# A nanobody against a bacterial DUF4406 domain-containing protein

Target sequence: MRLYLAGPMTGYPDYNYPAFFAAADALRHAGYTILNPADIGLHPTWTWADYMRVGLDTLTTHAEAVAVLPGWEASRGARLEVRLARRLGLRVHTVFTWHALTPLFIPRRFTWSASAASVARILDSQ

Starting nanobody, numbered sequentially like the target: QVQLVETGGGLVQPGGSLRLSCTASGFIFSIKLMTWYRQAPGKQRELVAVIGSSGRFTNYTDSVRGRFTISRDNTKNMVYLQMNSLKPEDTAVYYCNVARSDSWGQGTQVTVSS

Here is the predicted structure of the unmutated complex.
């Protein structure tokens, strides 16, 4: 399941990249595929519109849902991304909520026969 | 593991053209921003061009704008750099990369010399 990260960058230390990378790492370990705007990196000649064009292209083309970082409500770019995502019918939740929802959206592989055989051996030994 | 293989370099006269290709594997290519870099002897690796995941967004360093064109084919996991009106200052090893990756290919040598 592909999650787009939305959150504030302008006005934060290091453009808030550490928060974006930490969120991406946590959700990737849970099994999500993460579309992280911080992966774009800094381009000194780019305008705000250039960054938004790249981000919106990724969101509209690939995202299946949106994960928001703390402070997104005060960010012009993140509000635009969330508004668009909701109009596209995409789920929007916090990073924490997506991590909590992992069992509902990330299938686990379970080798039933191996587990059942282990339990059966234990029961038969009694 | 990210793997990147650059091809298409060579020796060309000033004013000539080359088309570089990059084959990518080890990641979901169709959702990733791709870049071309170059490194001249004794210089730091520098950004040349950027292409967004859909191919609609592109951007270039000033010294190549209007002469180089980045493109991609998401069905083949390939990114291209069409280099026209080549100058001696374009001489470098050219590398593709995926967004902030530390994995690099061997690169492809472009030499522009009369």
């Amino acid at each position: 399941m592909r999650l787009y990260l939305a959150g504030p960058m302008t006005g934060y230390p290091d453009y808030n990249y550490p928060a974006f990378f930490a969120a991406a790492d946590a959700l990737r370990h849970a099994g999500y595929t993460i579309l992280n705007p911080a992966d774009i990196g800094l381009h000194p000649t780019w305008t705000w519109a250039d960054y938004m064009r790249v981000g919106l292209d990724t969101l509209t083309t690939h995202a299946e849902a949106v994960a928001v970082l703390p402070g997104w409500e005060a960010s012009r770019g993140a509000r635009l991304e969330v508004r668009l995502a909701r109009r596209l019918g995409l789920r929007v939740h916090t990073v924490f909520t997506w991590h909590a929802l992992t069992p509902l959206f990330i299938p686990r592989r379970f080798t039933w026969s191996a587990s059942a055989a282990s339990v059966a051996r234990i029961l038969d030994s009694q | 593991q990210v793997q990147l293989v650059e091809t298409g370099g060579g020796l060309v006269q000033p004013g000539g053209s080359l088309r570089l290709s990059c084959t990518a594997s080890g990641f979901i290519f169709s959702i990733k921003l791709m870049t071309w870099y170059r490194q001249a002897p004794g210089k730091q690796r520098e950004l040349v061009a950027v292409i967004g995941s859909s191919g609609r967004f592109t951007n270039y360093t000033d010294s190549v704008r209007g002469r180089f064109t980045i493109s991609r084919d998401n069905t083949k996991n390939m990114v291209y750099l069409q280099m026209n009106s080549l100058k001696p200052e374009d001489t470098a090893v050219y590398y593709c990369n995926v967004a902030r990756s530390d994995s690099w290919g061997q690169g492809t040598q472009v030499t522009v010399s009369s």

The site was largely helical. The binder's CDR1 lay by target Leu35 and His62, its CDR2 ran from target Trp46 along the helix bearing Val54 and Asp57, and its CDR3 met target Asp39. All structures and effects described here were computed, with predicted complexes assessed at the interface, and none was measured.

## CDR1 and CDR2 along the helix

The first mutant had histidine in place of binder Ile28, tyrosine in place of Lys32 and asparagine in place of Arg56. Ile28 had grazed target Thr33, Lys32 lay near the like-charged target Arg28, and Arg56 made a salt bridge to target Asp57 and a hydrogen bond to Thr61. The predicted loss was large, with no reliable pose. Removing the salt bridge may have mattered, but no replacement was tested alone.

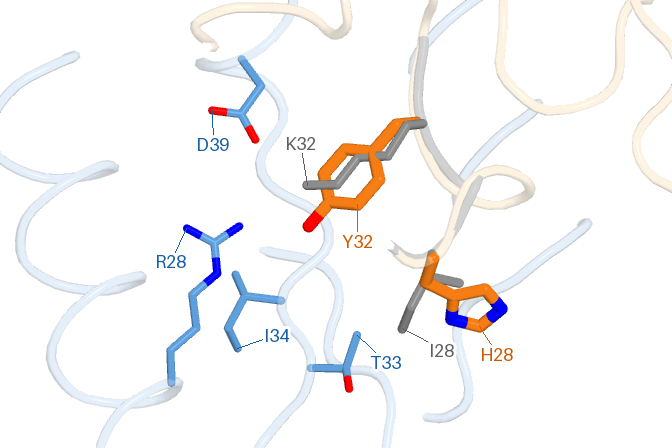
Binder Tyr32 and His28, overlaid on the earlier pose near target Arg28 and Thr33, with old side chains gray, new ones orange and target residues blue. Dashes in these pictures mark polar contacts in a single prediction; the discussion ignores those that don't recur across predictions.

Threonine went in place of binder Ser53, which hydrogen-bonded to target His62. This gave a predicted gain and became the working design. Threonine kept that bond and also reached target Thr58, perhaps because its branched side chain steadied the hydroxyl.

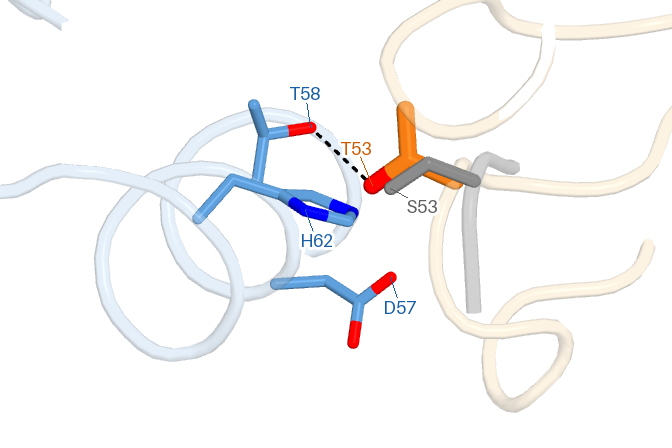
Threonine in place of binder Ser53, by target Thr58 and His62.

Methionine in place of binder Val50, which rested on target Trp46, brought a predicted loss. It touched target His43 as well as Trp46, while binder Phe57 lost target Asp50. A flexible chain may have suited this spot poorly, though the contacts alone did not explain the result.

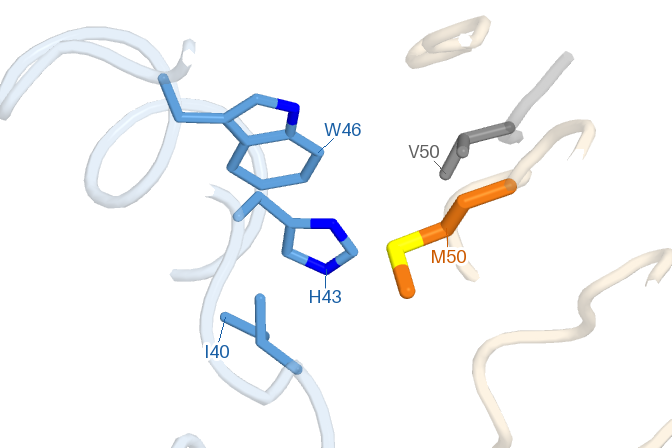
Methionine in place of binder Val50, by target His43 and Trp46.

Another mutant carried asparagine in place of binder Ser30, whose backbone bonded to target His62, and tyrosine in place of Ser54, which hydrogen-bonded to target Asp57 through both backbone and side chain. A large predicted loss followed, and no pose could be trusted. The ring may have been too bulky for the serine's position.

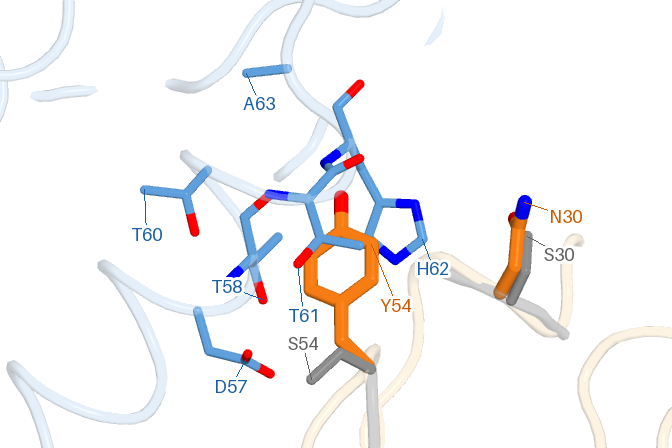
Binder Tyr54 and Asn30, overlaid on the earlier pose near target Asp57 and His62.

Serine in place of binder Thr53, the partner of target Thr58 and His62, was paired with valine in place of Ala99, which lay against target Asp39. The pair produced a large predicted loss. Valine still touched Asp39, but the Thr58 bond vanished and binder Leu33 left target Ile40. Either replacement could have contributed.

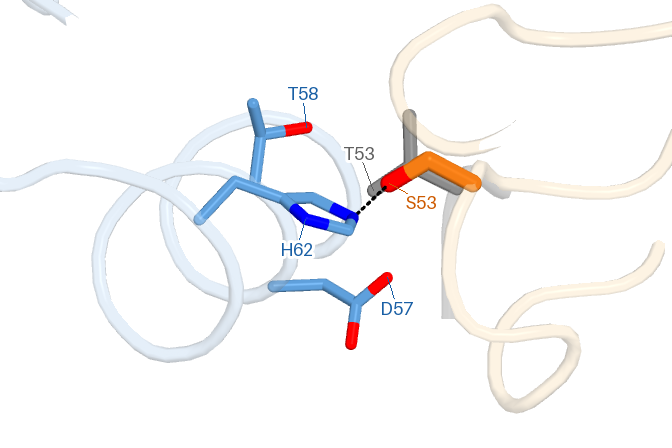
Serine in place of binder Thr53, by target Thr58 and His62.

Valine in place of binder Ile31, which nestled against target Leu35 and His62, came with arginine in place of Ser54, the partner of target Asp57. The model showed a large loss and no dependable pose. Arginine complements aspartate in charge, but was possibly too long for so close an approach.

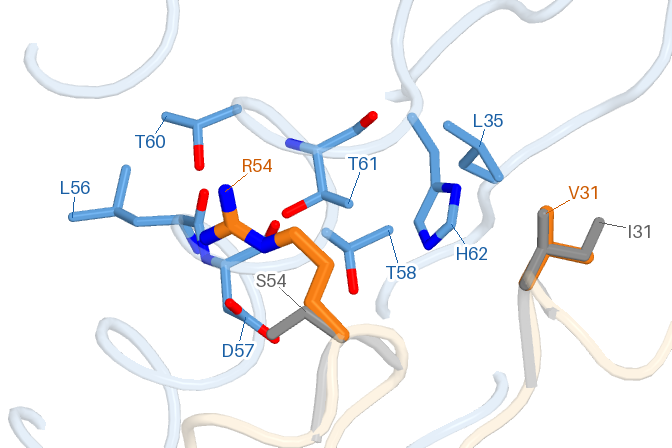
Binder Val31 and Arg54, overlaid on the earlier pose near target Leu35, Asp57 and His62.

Asparagine in place of binder Ser54 was then tried alone, opposite target Asp57. This too was a large predicted loss without a credible pose. Since even a modest polar substitute failed, the position probably depended on serine's small size and hydroxyl geometry.

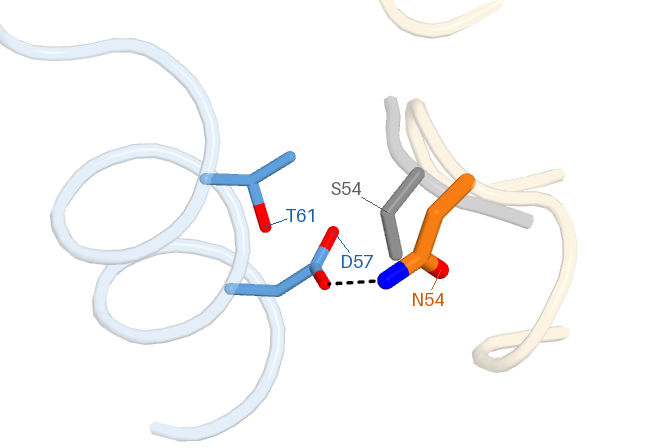
Asparagine in place of binder Ser54, by target Asp57 and Thr61.

## The Trp46 patch and its flanks

One mutant combined glutamate in place of binder Ser30, phenylalanine in place of Val50 and glutamate in place of Ala99. The old residues had touched target His62, Trp46 and Asp39, respectively. The predicted gain was large, and all three entered the working design.

Glu30 kept the backbone bond to His62 and formed a salt bridge with target Arg2, while Phe50 spread across target His43, Trp46 and Val54. Those additions plausibly outweighed Glu99 sitting beside the like-charged Asp39 and the loss of binder Thr53's bond to His62.

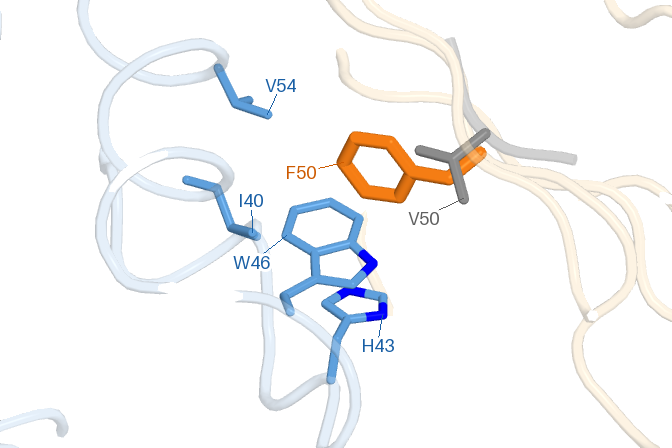
Phenylalanine in place of binder Val50, among target Ile40, His43, Trp46 and Val54.

Next came valine in place of binder Ile31, tyrosine in place of Phe50 and valine in place of Ser54. Ile31 had touched target Arg2, Leu35 and His62, Phe50 the Trp46 patch, and Ser54 target Asp57 and Thr61. With no convincing pose, the mutant was a large predicted loss. Losing serine's hydroxyl could have sufficed, so tyrosine's own effect remained unknown.

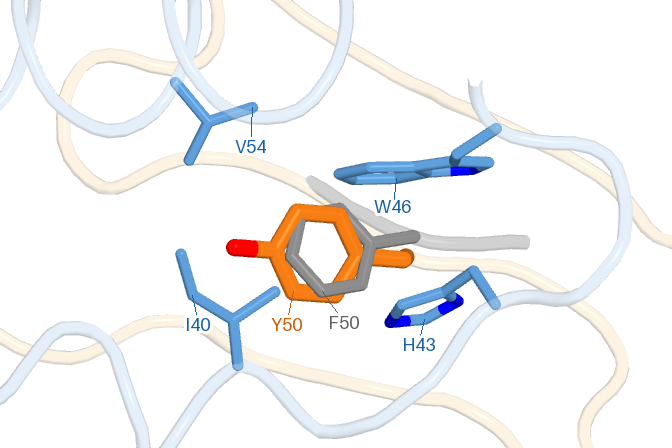
Tyrosine in place of binder Phe50, by target His43, Trp46 and Val54.

Serine in place of binder Phe50 was combined with valine in place of Phe57 and lysine in place of Arg100. Both rings had lain on target Trp46 and Val54, with Phe57 also covering Asp50 and Arg53, and Arg100 had met target Ala38 and Gly41. The outcome was a predicted loss. Val57 settled on target Arg53, Val54 and Asp57, and Lys100 made a backbone bond to target Asp39. Ser50 hardly reached Trp46, so uncovering that tryptophan was a likely cost.

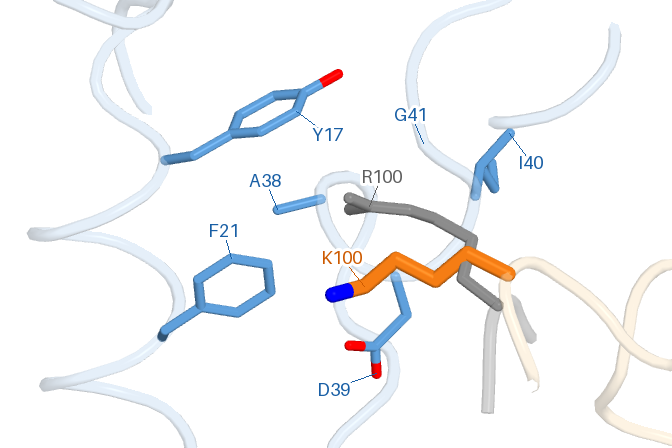
Lysine in place of binder Arg100, by target Ala38, Asp39 and Gly41.

Valine in place of binder Phe57, which spanned target Trp46 to Val54, was also tried with aspartate in place of Ile28, which only brushed target Arg2 and Thr33. The pair earned a predicted gain and was carried forward. Asp28 formed a salt bridge with Arg2, Val57 lay along the helix, and binder Phe50 traded target His43 for Ile40. The new charge pair probably helped, although the two effects were not separated.

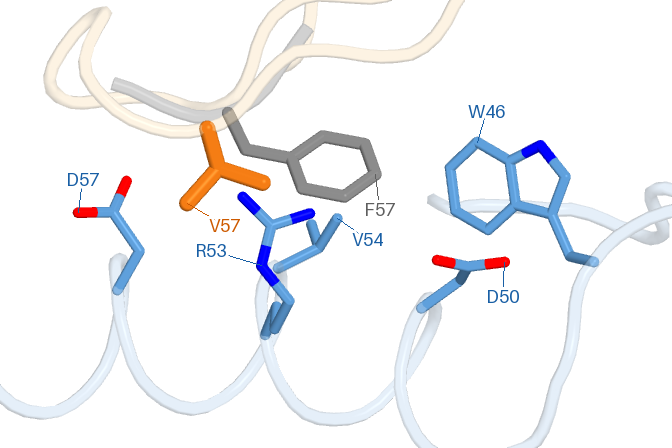
Valine in place of binder Phe57, by target Trp46, Arg53, Val54 and Asp57.

## The Asp57 helix and the Asp39 edge

Serine in place of binder Thr53, then bonded to target Thr58, accompanied alanine in place of Glu99, beside target Asp39. A predicted loss resulted. Alanine removed the like-charge pairing, but Ser53 bonded to target His62 instead of Thr58, and binder Ser54 lost its backbone bond to target Asp57. Looser anchoring of CDR2 may have been responsible.

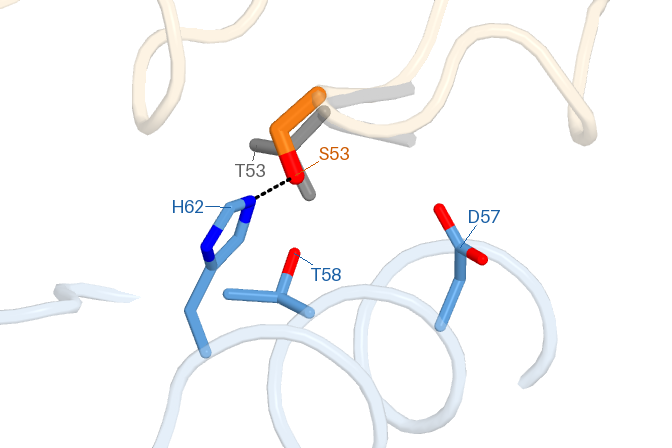
Serine in place of binder Thr53, by target Asp57, Thr58 and His62.

Threonine in place of binder Val57, on target Arg53, Val54 and Asp57, was joined by alanine in place of Arg100, on target Gly41. Together they registered a predicted loss. Threonine kept the same neighbors, whereas alanine made no lasting contact. Either the shortened CDR3 side chain or a hydroxyl against nonpolar Val54 could have been the cause.

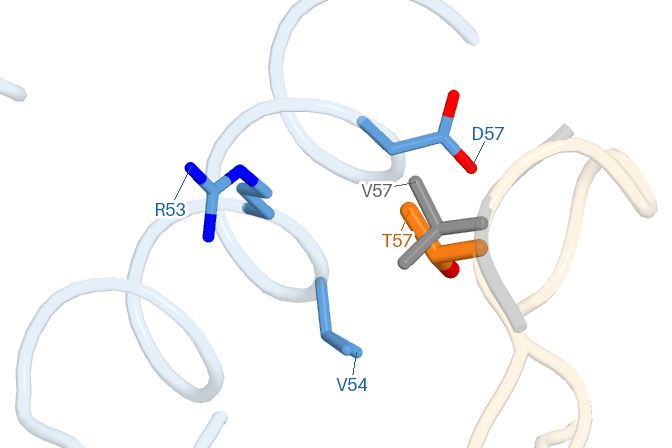
Threonine in place of binder Val57, by target Arg53, Val54 and Asp57.

A further mutant had valine in place of binder Glu30, histidine in place of Ser54 and glutamine in place of Glu99, residues that had faced target Arg2, Asp57 and Asp39, respectively. It suffered a large predicted loss. Gln99 hydrogen-bonded to Asp39, but position 30 lost its salt bridge, His54 made no bond to Asp57, and binder Thr53 released target Thr58. The lost polar contacts probably dominated.

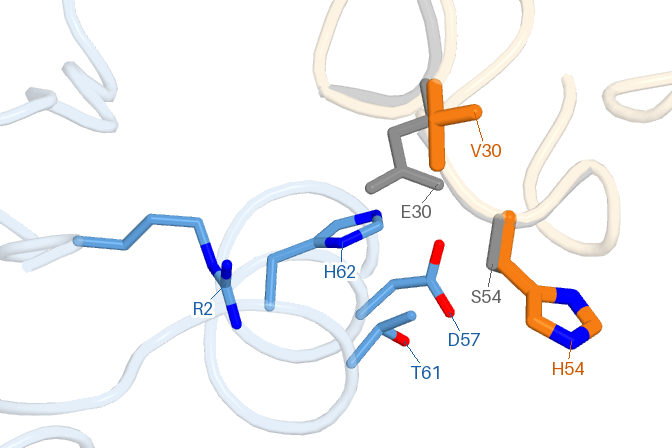
Histidine in place of binder Ser54 and valine in place of Glu30, near target Arg2, Asp57 and His62.

## The Ile40, Trp46 and Val54 surface

Valine was put in place of binder Phe50, which touched target Ile40, Trp46 and Val54. This single replacement caused a large predicted loss. Valine reached only Trp46, suggesting that the ring's broad coverage was what counted.

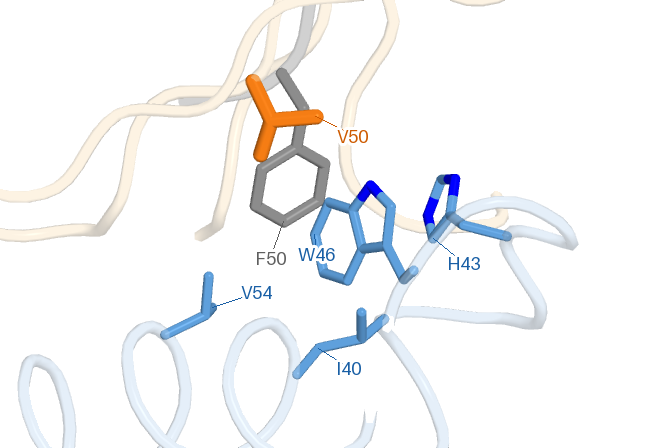
Valine in place of binder Phe50, by target Ile40, Trp46 and Val54.

Asparagine in place of binder Phe50 faced the same target surface. Again the predicted loss was large. Only the Trp46 contact survived, and a small polar amide was presumably a poor match for these hydrophobic side chains.

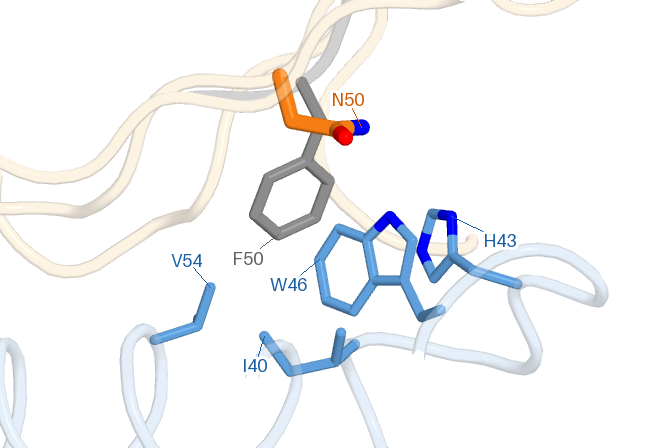
Asparagine in place of binder Phe50, by target Ile40, Trp46 and Val54.

## What the target favored

The best design carried Asp28, Glu30, Phe50, Thr53, Val57 and Glu99. It had a confidently modelled interface and showed a large predicted gain over the start.

Final sequence: QVQLVETGGGLVQPGGSLRLSCTASGFDFEIKLMTWYRQAPGKQRELVAFIGTSGRVTNYTDSVRGRFTISRDNTKNMVYLQMNSLKPEDTAVYYCNVERSDSWGQGTQVTVSS

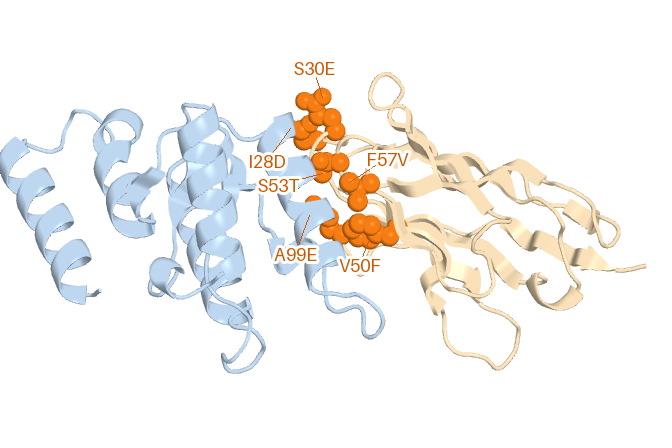
The final complex, with the target pale blue, the binder pale orange and the changed side chains as orange spheres.

The predictions favored phenylalanine at binder position 50, covering target Ile40, Trp46 and Val54. Along the helix they favored binder Ser54 bonded to target Asp57, and binder Thr53 bonded to target Thr58. Acidic side chains at binder positions 28 and 30 appeared to suit target Arg2, although neither was tested alone.

With less certainty, the predictions supported keeping binder Ile31 on target Leu35 and His62, binder Arg56 paired with target Asp57, and binder Arg100 on target Gly41. Valine was accommodated at binder position 57, while the preference at 99 remained unsettled. The changes to avoid were a small or flexible side chain at binder position 50 and replacement of Ser54, which came with a large predicted loss every time.